User: What is the target?

Reply: It is a DUF2622 domain-containing protein from an unclassified Janthinobacterium, possibly just one domain of it.

User: Here are the sequences. Where does the nanobody sit?

Target: MAYFTTRVELHGASAADYTLLHEKMEAMGFTDTIVGDNGVRFKMSPGEYNFEGTATIEQVGLAAKAAATQTNRNWAVFVSEAVKRSWEGLQII

Starting nanobody: QVKLQESGGGLVQPGGSLRLSCASSVPISRFIFMGWYRQAPGKQRELVAGIFRNGITEYADSVKGRFTISRDDAKNTVFLQMNSLTTEDTAVYYCNALSGSGRTFSFYWGQGTQVTVSS

Reply: It covers a helical surface including the target's Met28, Leu62, Ala66 and Thr69, beside a strand carrying Phe51. Numbering is sequential along each chain. All structures and outcomes here are computed, and no experiment backs them.

User: True or false: the nanobody edits Leu98→Thr and Phe105→Tyr weaken binding.

Reply: True, it is predicted to become much weaker. These CDR3 residues originally cover the target's Met28, with Leu98 also on Leu62 and Phe105 reaching Phe51 and Ala63. The variant has no reliable pose. Hydroxyl groups may suit this greasy patch poorly, though either edit could be responsible.

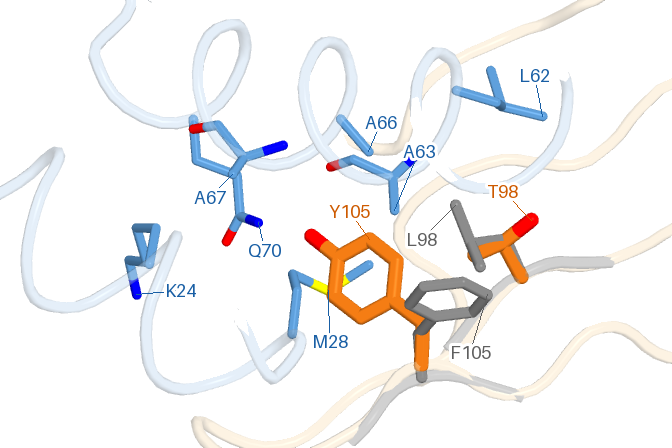
Leu98→Thr and Phe105→Tyr overlaid on the earlier pose near target Met28 and Leu62, with old side chains gray, new ones orange and target residues blue. These views use one predicted model apiece and draw its polar contacts as dashes; the text counts only contacts that most of the models share.

User: Is the Phe52→Tyr version a better binder than the working design?

Reply: No, they are predicted to be on par. This CDR2 ring keeps the target's Ala66 and Thr69 but leaves Leu62, while binder Ile56 picks up Thr69. The hydroxyl seems tolerated without adding anything, so the starting sequence stays.

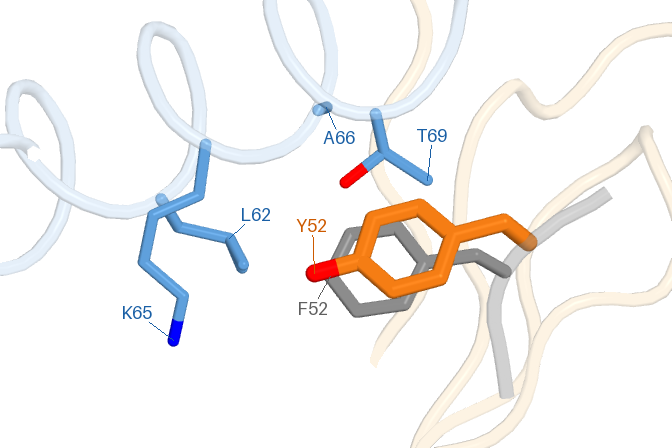
Phe52→Tyr beside target Leu62, Ala66 and Thr69.

User: Would Arg103→Leu with Phe105→Met outcompete the working design?

Reply: No, it would plausibly lose badly in the predictions. Arg103 forms a salt bridge with the target's Glu26, which leucine cannot make, and methionine trades the ring on target Phe51 for a flexible chain. Either could explain why no convincing pose emerges.

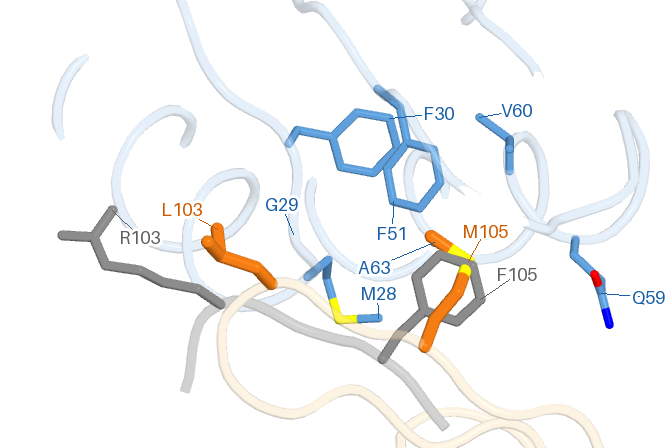
Arg103→Leu and Phe105→Met near target Met28 and Phe51.

User: Determine whether Phe105→Leu with Phe107→Met retains, exceeds or falls short of the working design's binding.

Reply: It exceeds it in the predictions, and both edits carry forward. The pose shifts: Leu105 leaves the target's Met28, keeps Phe51, Gln59 and Ala63, adds Ala55 and Val60, and forms a backbone hydrogen bond with Thr54. Met107 keeps target Gln59 but loses Leu62. A compact, branched side chain may nestle better between strand and helix, although this round cannot separate the edits.

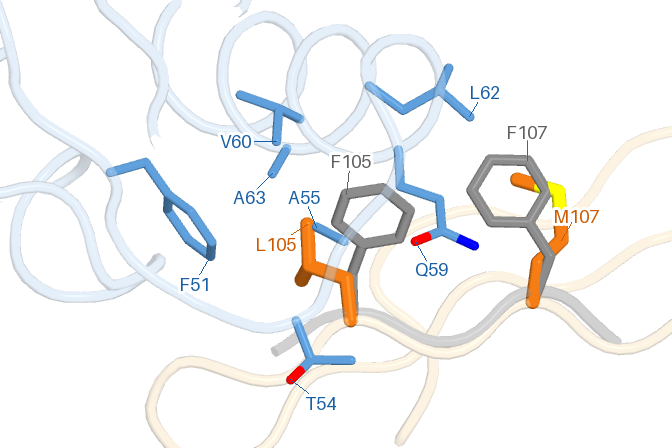
Phe105→Leu and Phe107→Met near target Phe51, Thr54 and Gln59, with the old binder overlaid on the new pose.

User: True or false: Leu98→Met makes it a weaker binder.

Reply: True, predicted binding drops sharply. Methionine keeps leucine's contacts with the target's Gln59 and Leu62 and adds Ala63, but binder Thr104 loses target Thr54. That hardly explains so large a fall; perhaps leucine's branched shape helps position CDR3.

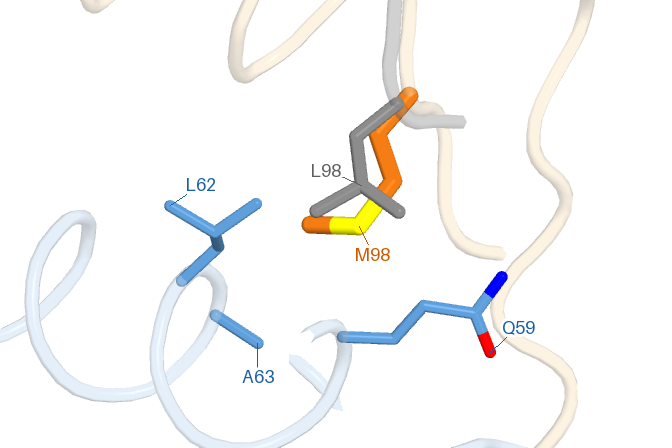
Leu98→Met beside target Gln59, Leu62 and Ala63.

User: Does Ile32→Met with Glu58→Ala give a better binder?

Reply: No, a far poorer one is predicted, with no dependable pose. Ile32 in CDR1 rests on the target's Met28, and the binder's Glu58 pairs with target Lys65. Losing that salt bridge is a plausible cause, but so is losing isoleucine's shape.

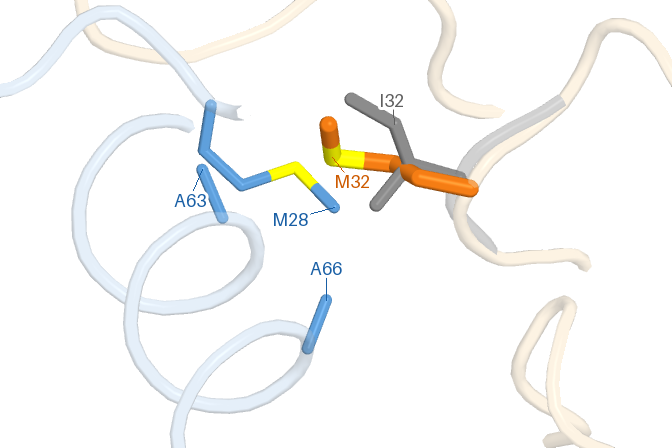
Ile32→Met overlaid on the earlier pose near target Met28 and Ala63.

User: Would Ile32→Asp with Leu105→Glu outcompete the working design?

Reply: No, it is expected to lose heavily, and its placement is uncertain. Acids replace the hydrocarbon against the target's Met28 and the Phe51–Val60 pocket. Stripping water from charges without offering them partners is probably costly.

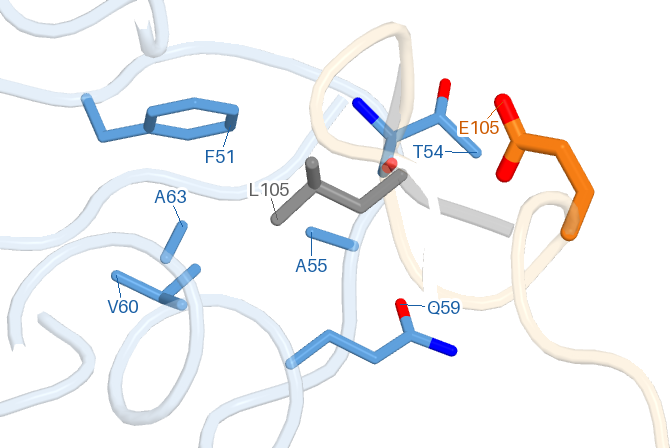
Leu105→Glu overlaid on the earlier pose near target Phe51 and Val60.

User: Does Gly100→Leu with Ser106→Thr retain, exceed or fall short of the current binding?

Reply: It exceeds it, as modelled, and both edits are kept. Gly100 has no lasting contact, whereas Leu100 lies against the target's Met28, and binder Ile32 gains target Ala63. Ser106 only grazes target Gln59, and Thr106 makes no steady contact. Covering the methionine is the likelier benefit, though neither edit appears alone.

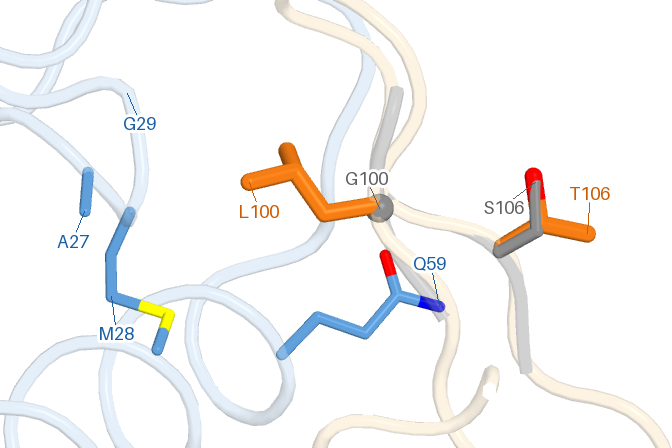
Gly100→Leu and Ser106→Thr near target Met28 and Gln59.

User: True or false: Phe33→Gly with Leu105→Lys weakens binding.

Reply: True, it is predicted to be far weaker, with no trustworthy pose. Glycine removes the ring covering the target's Leu62, and lysine brings a charge to the nonpolar pocket by target Phe51. Both changes could hurt.

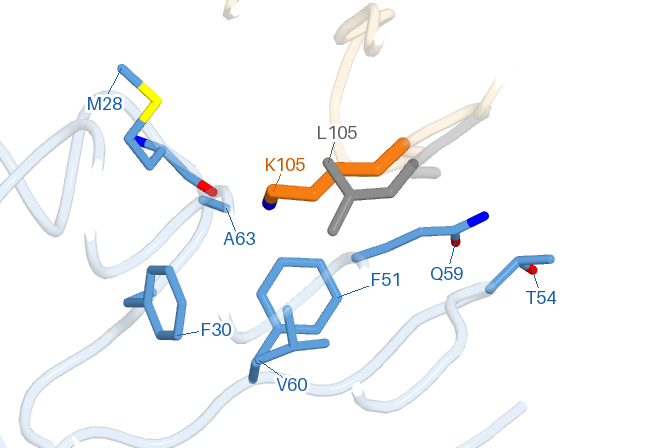
Leu105→Lys overlaid on the earlier pose near target Phe51 and Val60.

User: Is the version with Phe52→Pro and Leu98→Lys better?

Reply: No, its predicted binding is much poorer, and no clear pose forms. Proline removes the ring lying along the target's Lys65, Ala66 and Thr69 and may distort CDR2. Lysine puts a charge where leucine meets target Leu62.

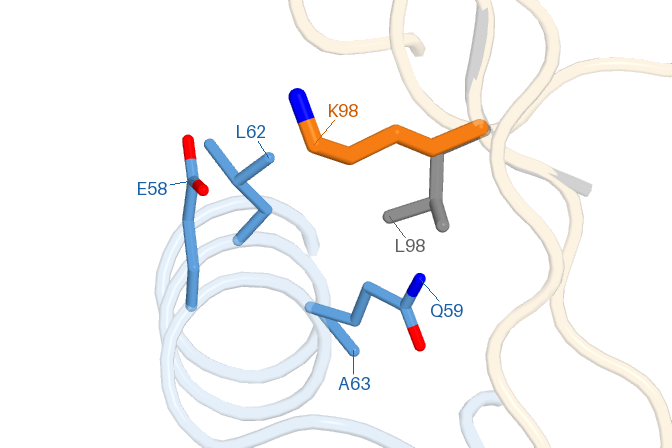
Leu98→Lys overlaid on the earlier pose near target Gln59 and Leu62.

User: Would Phe33→His with Phe52→His outcompete the working design?

Reply: No, it is expected to lose by a wide margin. His33 moves from the target's Leu62 to Ala66, while His52 leaves Lys65 and Thr69 and hydrogen-bonds to Gln70 and the Ala66 backbone. Binder Asn54 and Ile56 also swap target Thr69 for Gln70. The new polar contacts apparently cannot replace the phenyl rings' packing.

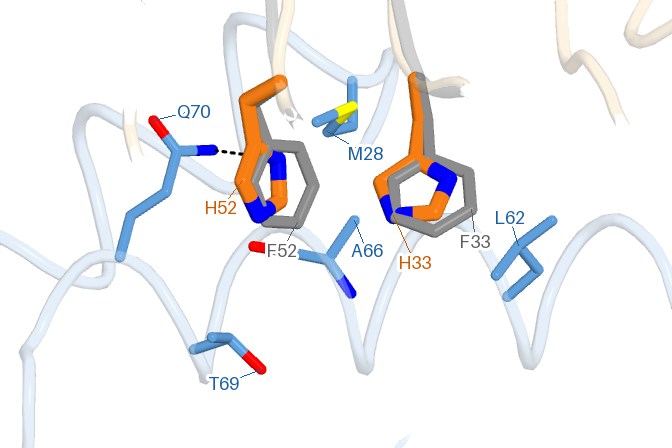
Phe33→His and Phe52→His near target Leu62, Ala66 and Gln70, with the old binder overlaid on the new pose.

User: Determine how Phe52→Leu with Leu100→Phe compares with the working design.

Reply: It falls far short in the predictions, without a credible pose. Both positions stay hydrophobic, so shape may be the issue: leucine might cover the target's Ala66 and Thr69 less well, or phenylalanine might crowd its Met28.

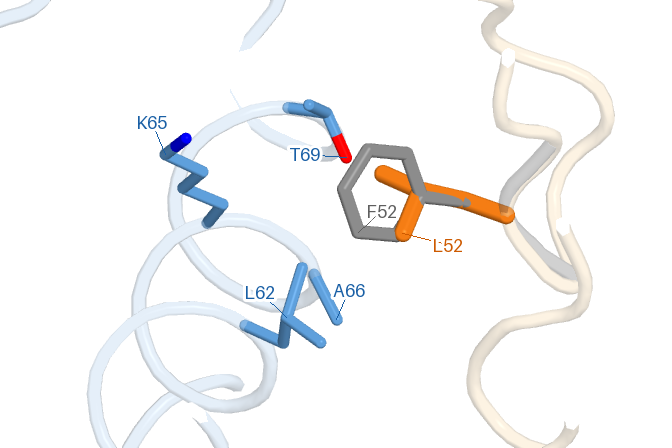
Phe52→Leu overlaid on the earlier pose near target Ala66 and Thr69.

User: True or false: Arg53→Ile makes it weaker.

Reply: False; predicted binding barely shifts. Arg53 has no persistent contact, and isoleucine only brushes the target's Met28 and Gln70. This position seems too peripheral to matter much, and arginine stays.

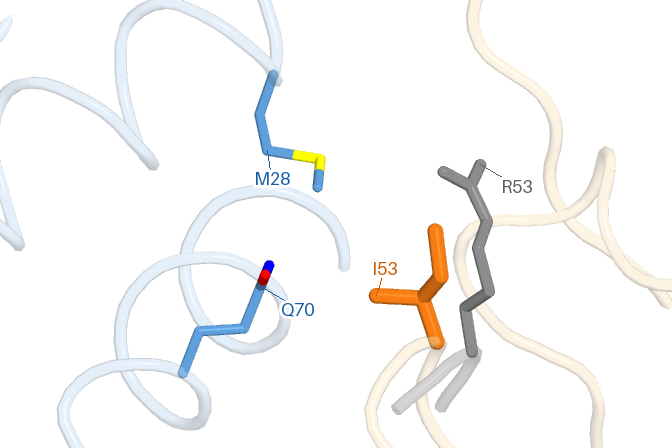
Arg53→Ile near target Met28 and Gln70.

User: Does Glu58→Ile with Leu105→Arg make a better binder?

Reply: No, a much poorer one is predicted, in a different pose. The salt bridge to the target's Lys65 disappears, with Ile58 just skimming Gln70. Arg105 keeps target Phe51 and hydrogen-bonds to the backbone of Gly29, Glu52 and Thr54, but leaves Val60 and Ala63. Those bonds seem not to repay the lost packing and charge pairing.

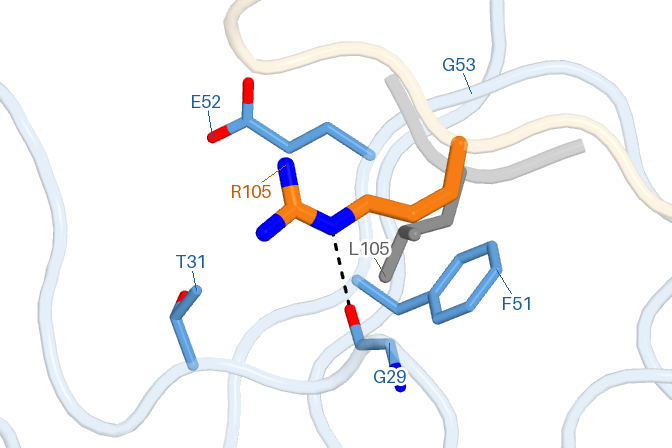
Leu105→Arg near target Gly29, Phe51 and Glu52, with the old binder overlaid on the new pose.

User: Would Ile56→Val with Ser101→Arg outcompete the working design?

Reply: Yes, the predictions suggest it would, and both edits carry forward. Valine touches the target's Thr69 just as isoleucine does, and neither serine nor arginine at 101 holds a steady contact. The contacts do not explain this gain.

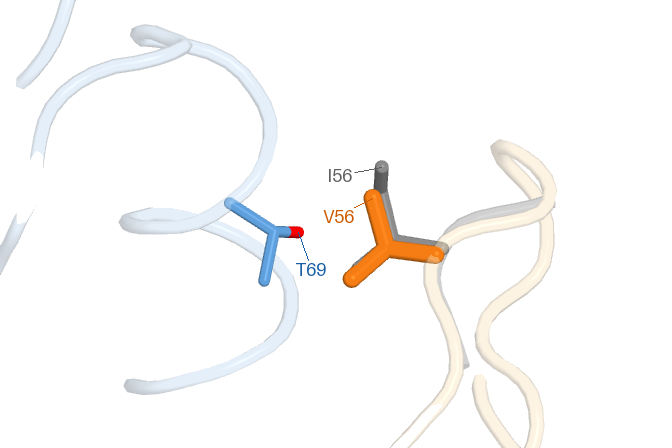
Ile56→Val beside target Thr69.

User: Does Ile32→Phe with Leu100→Thr retain, exceed or fall short of that binding?

Reply: It falls short, as computed. Phe32 keeps the target's Met28 and Ala63 and adds Leu62 and Ala66, while Thr100 still touches Met28. Wider contact need not mean better fit: the ring may crowd the helix, or threonine may shield the methionine less well than leucine.

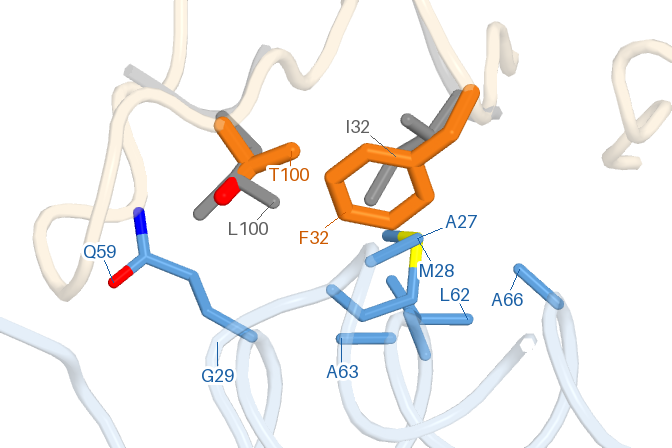
Ile32→Phe and Leu100→Thr near target Met28, Leu62 and Ala66.

User: True or false: Met107→Phe weakens binding.

Reply: False, it is predicted to become stronger, and the edit is kept. Met107 by now only grazes the target's Gln59 and Leu62, whereas the restored phenylalanine presses against both and the target's own Glu58. A broad, rigid ring probably covers this helix face better. That also hints that Leu105 drove the earlier paired gain.

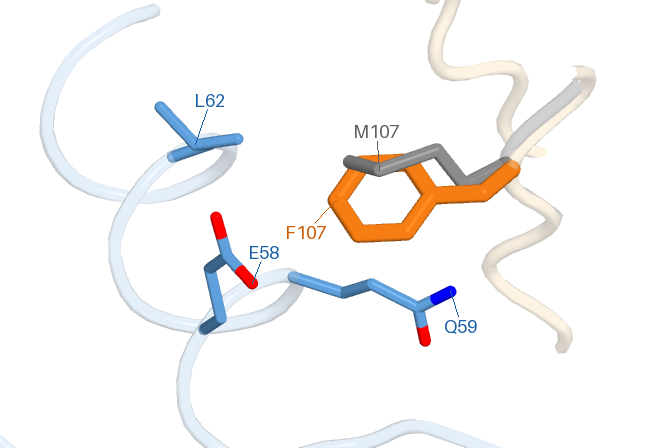
Met107→Phe beside target Glu58, Gln59 and Leu62.

User: Is the version with Val56→Gln and Leu98→Tyr a better binder?

Reply: No, it is predicted to be far poorer, and it docks differently. Gln56 leaves the target's Thr69 for Trp75, hydrogen-bonding to its backbone, while Tyr98 keeps Leu62 but loses Gln59. Tyrosine may fit badly where even methionine does poorly, though glutamine could contribute.

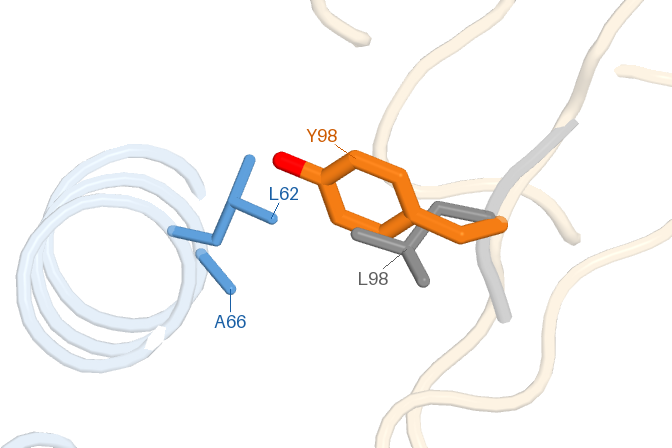
Leu98→Tyr near target Leu62 and Ala66, with the old binder overlaid on the new pose.

User: Which design is best overall?

Reply: The working design carrying Ile56→Val, Gly100→Leu, Ser101→Arg, Phe105→Leu and Ser106→Thr, with Phe107 restored. It is predicted to bind far better than the start, through a confidently modelled interface.

Final nanobody: QVKLQESGGGLVQPGGSLRLSCASSVPISRFIFMGWYRQAPGKQRELVAGIFRNGVTEYADSVKGRFTISRDDAKNTVFLQMNSLTTEDTAVYYCNALSLRGRTLTFYWGQGTQVTVSS

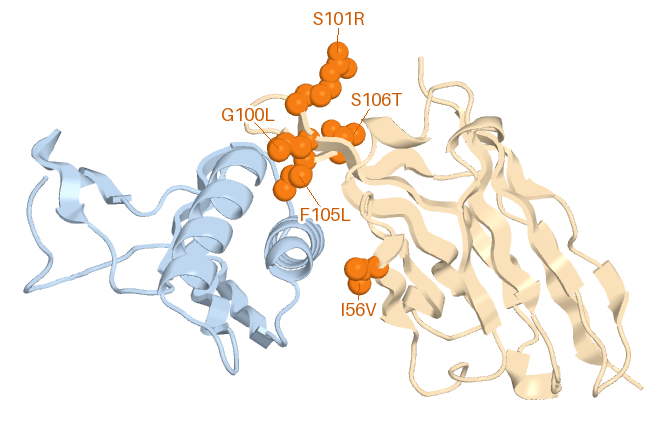
The final complex, with the target pale blue, the binder pale orange and side chains that differ from the start as orange spheres.

User: What does this target want from a binder?

Reply: The predictions favor closely fitted hydrophobic side chains. In CDR3, that means Leu105 in the target's Phe51–Val60 pocket, Leu98 and Phe107 on its Gln59 and Leu62, and Leu100 on its Met28. In CDR1, Ile32 covers target Met28 and Ala63, and Phe33 covers Leu62. CDR2 suits phenylalanine or tyrosine at 52 along the target's Ala66 and Thr69, with Val56 alongside.

Polar contacts frame this core: binder Glu58 pairs with target Lys65, binder Asn54 bonds to target Thr69, and the CDR3 backbone bonds to target Thr54.

The predictions disfavor charges at 32, 98 or 105, losing the hydrophobic rings at 33 and 52, and removing the binder's acid at 58, though that evidence comes from paired edits. The clearest warning is Leu98, where even methionine alone sharply lowers predicted binding.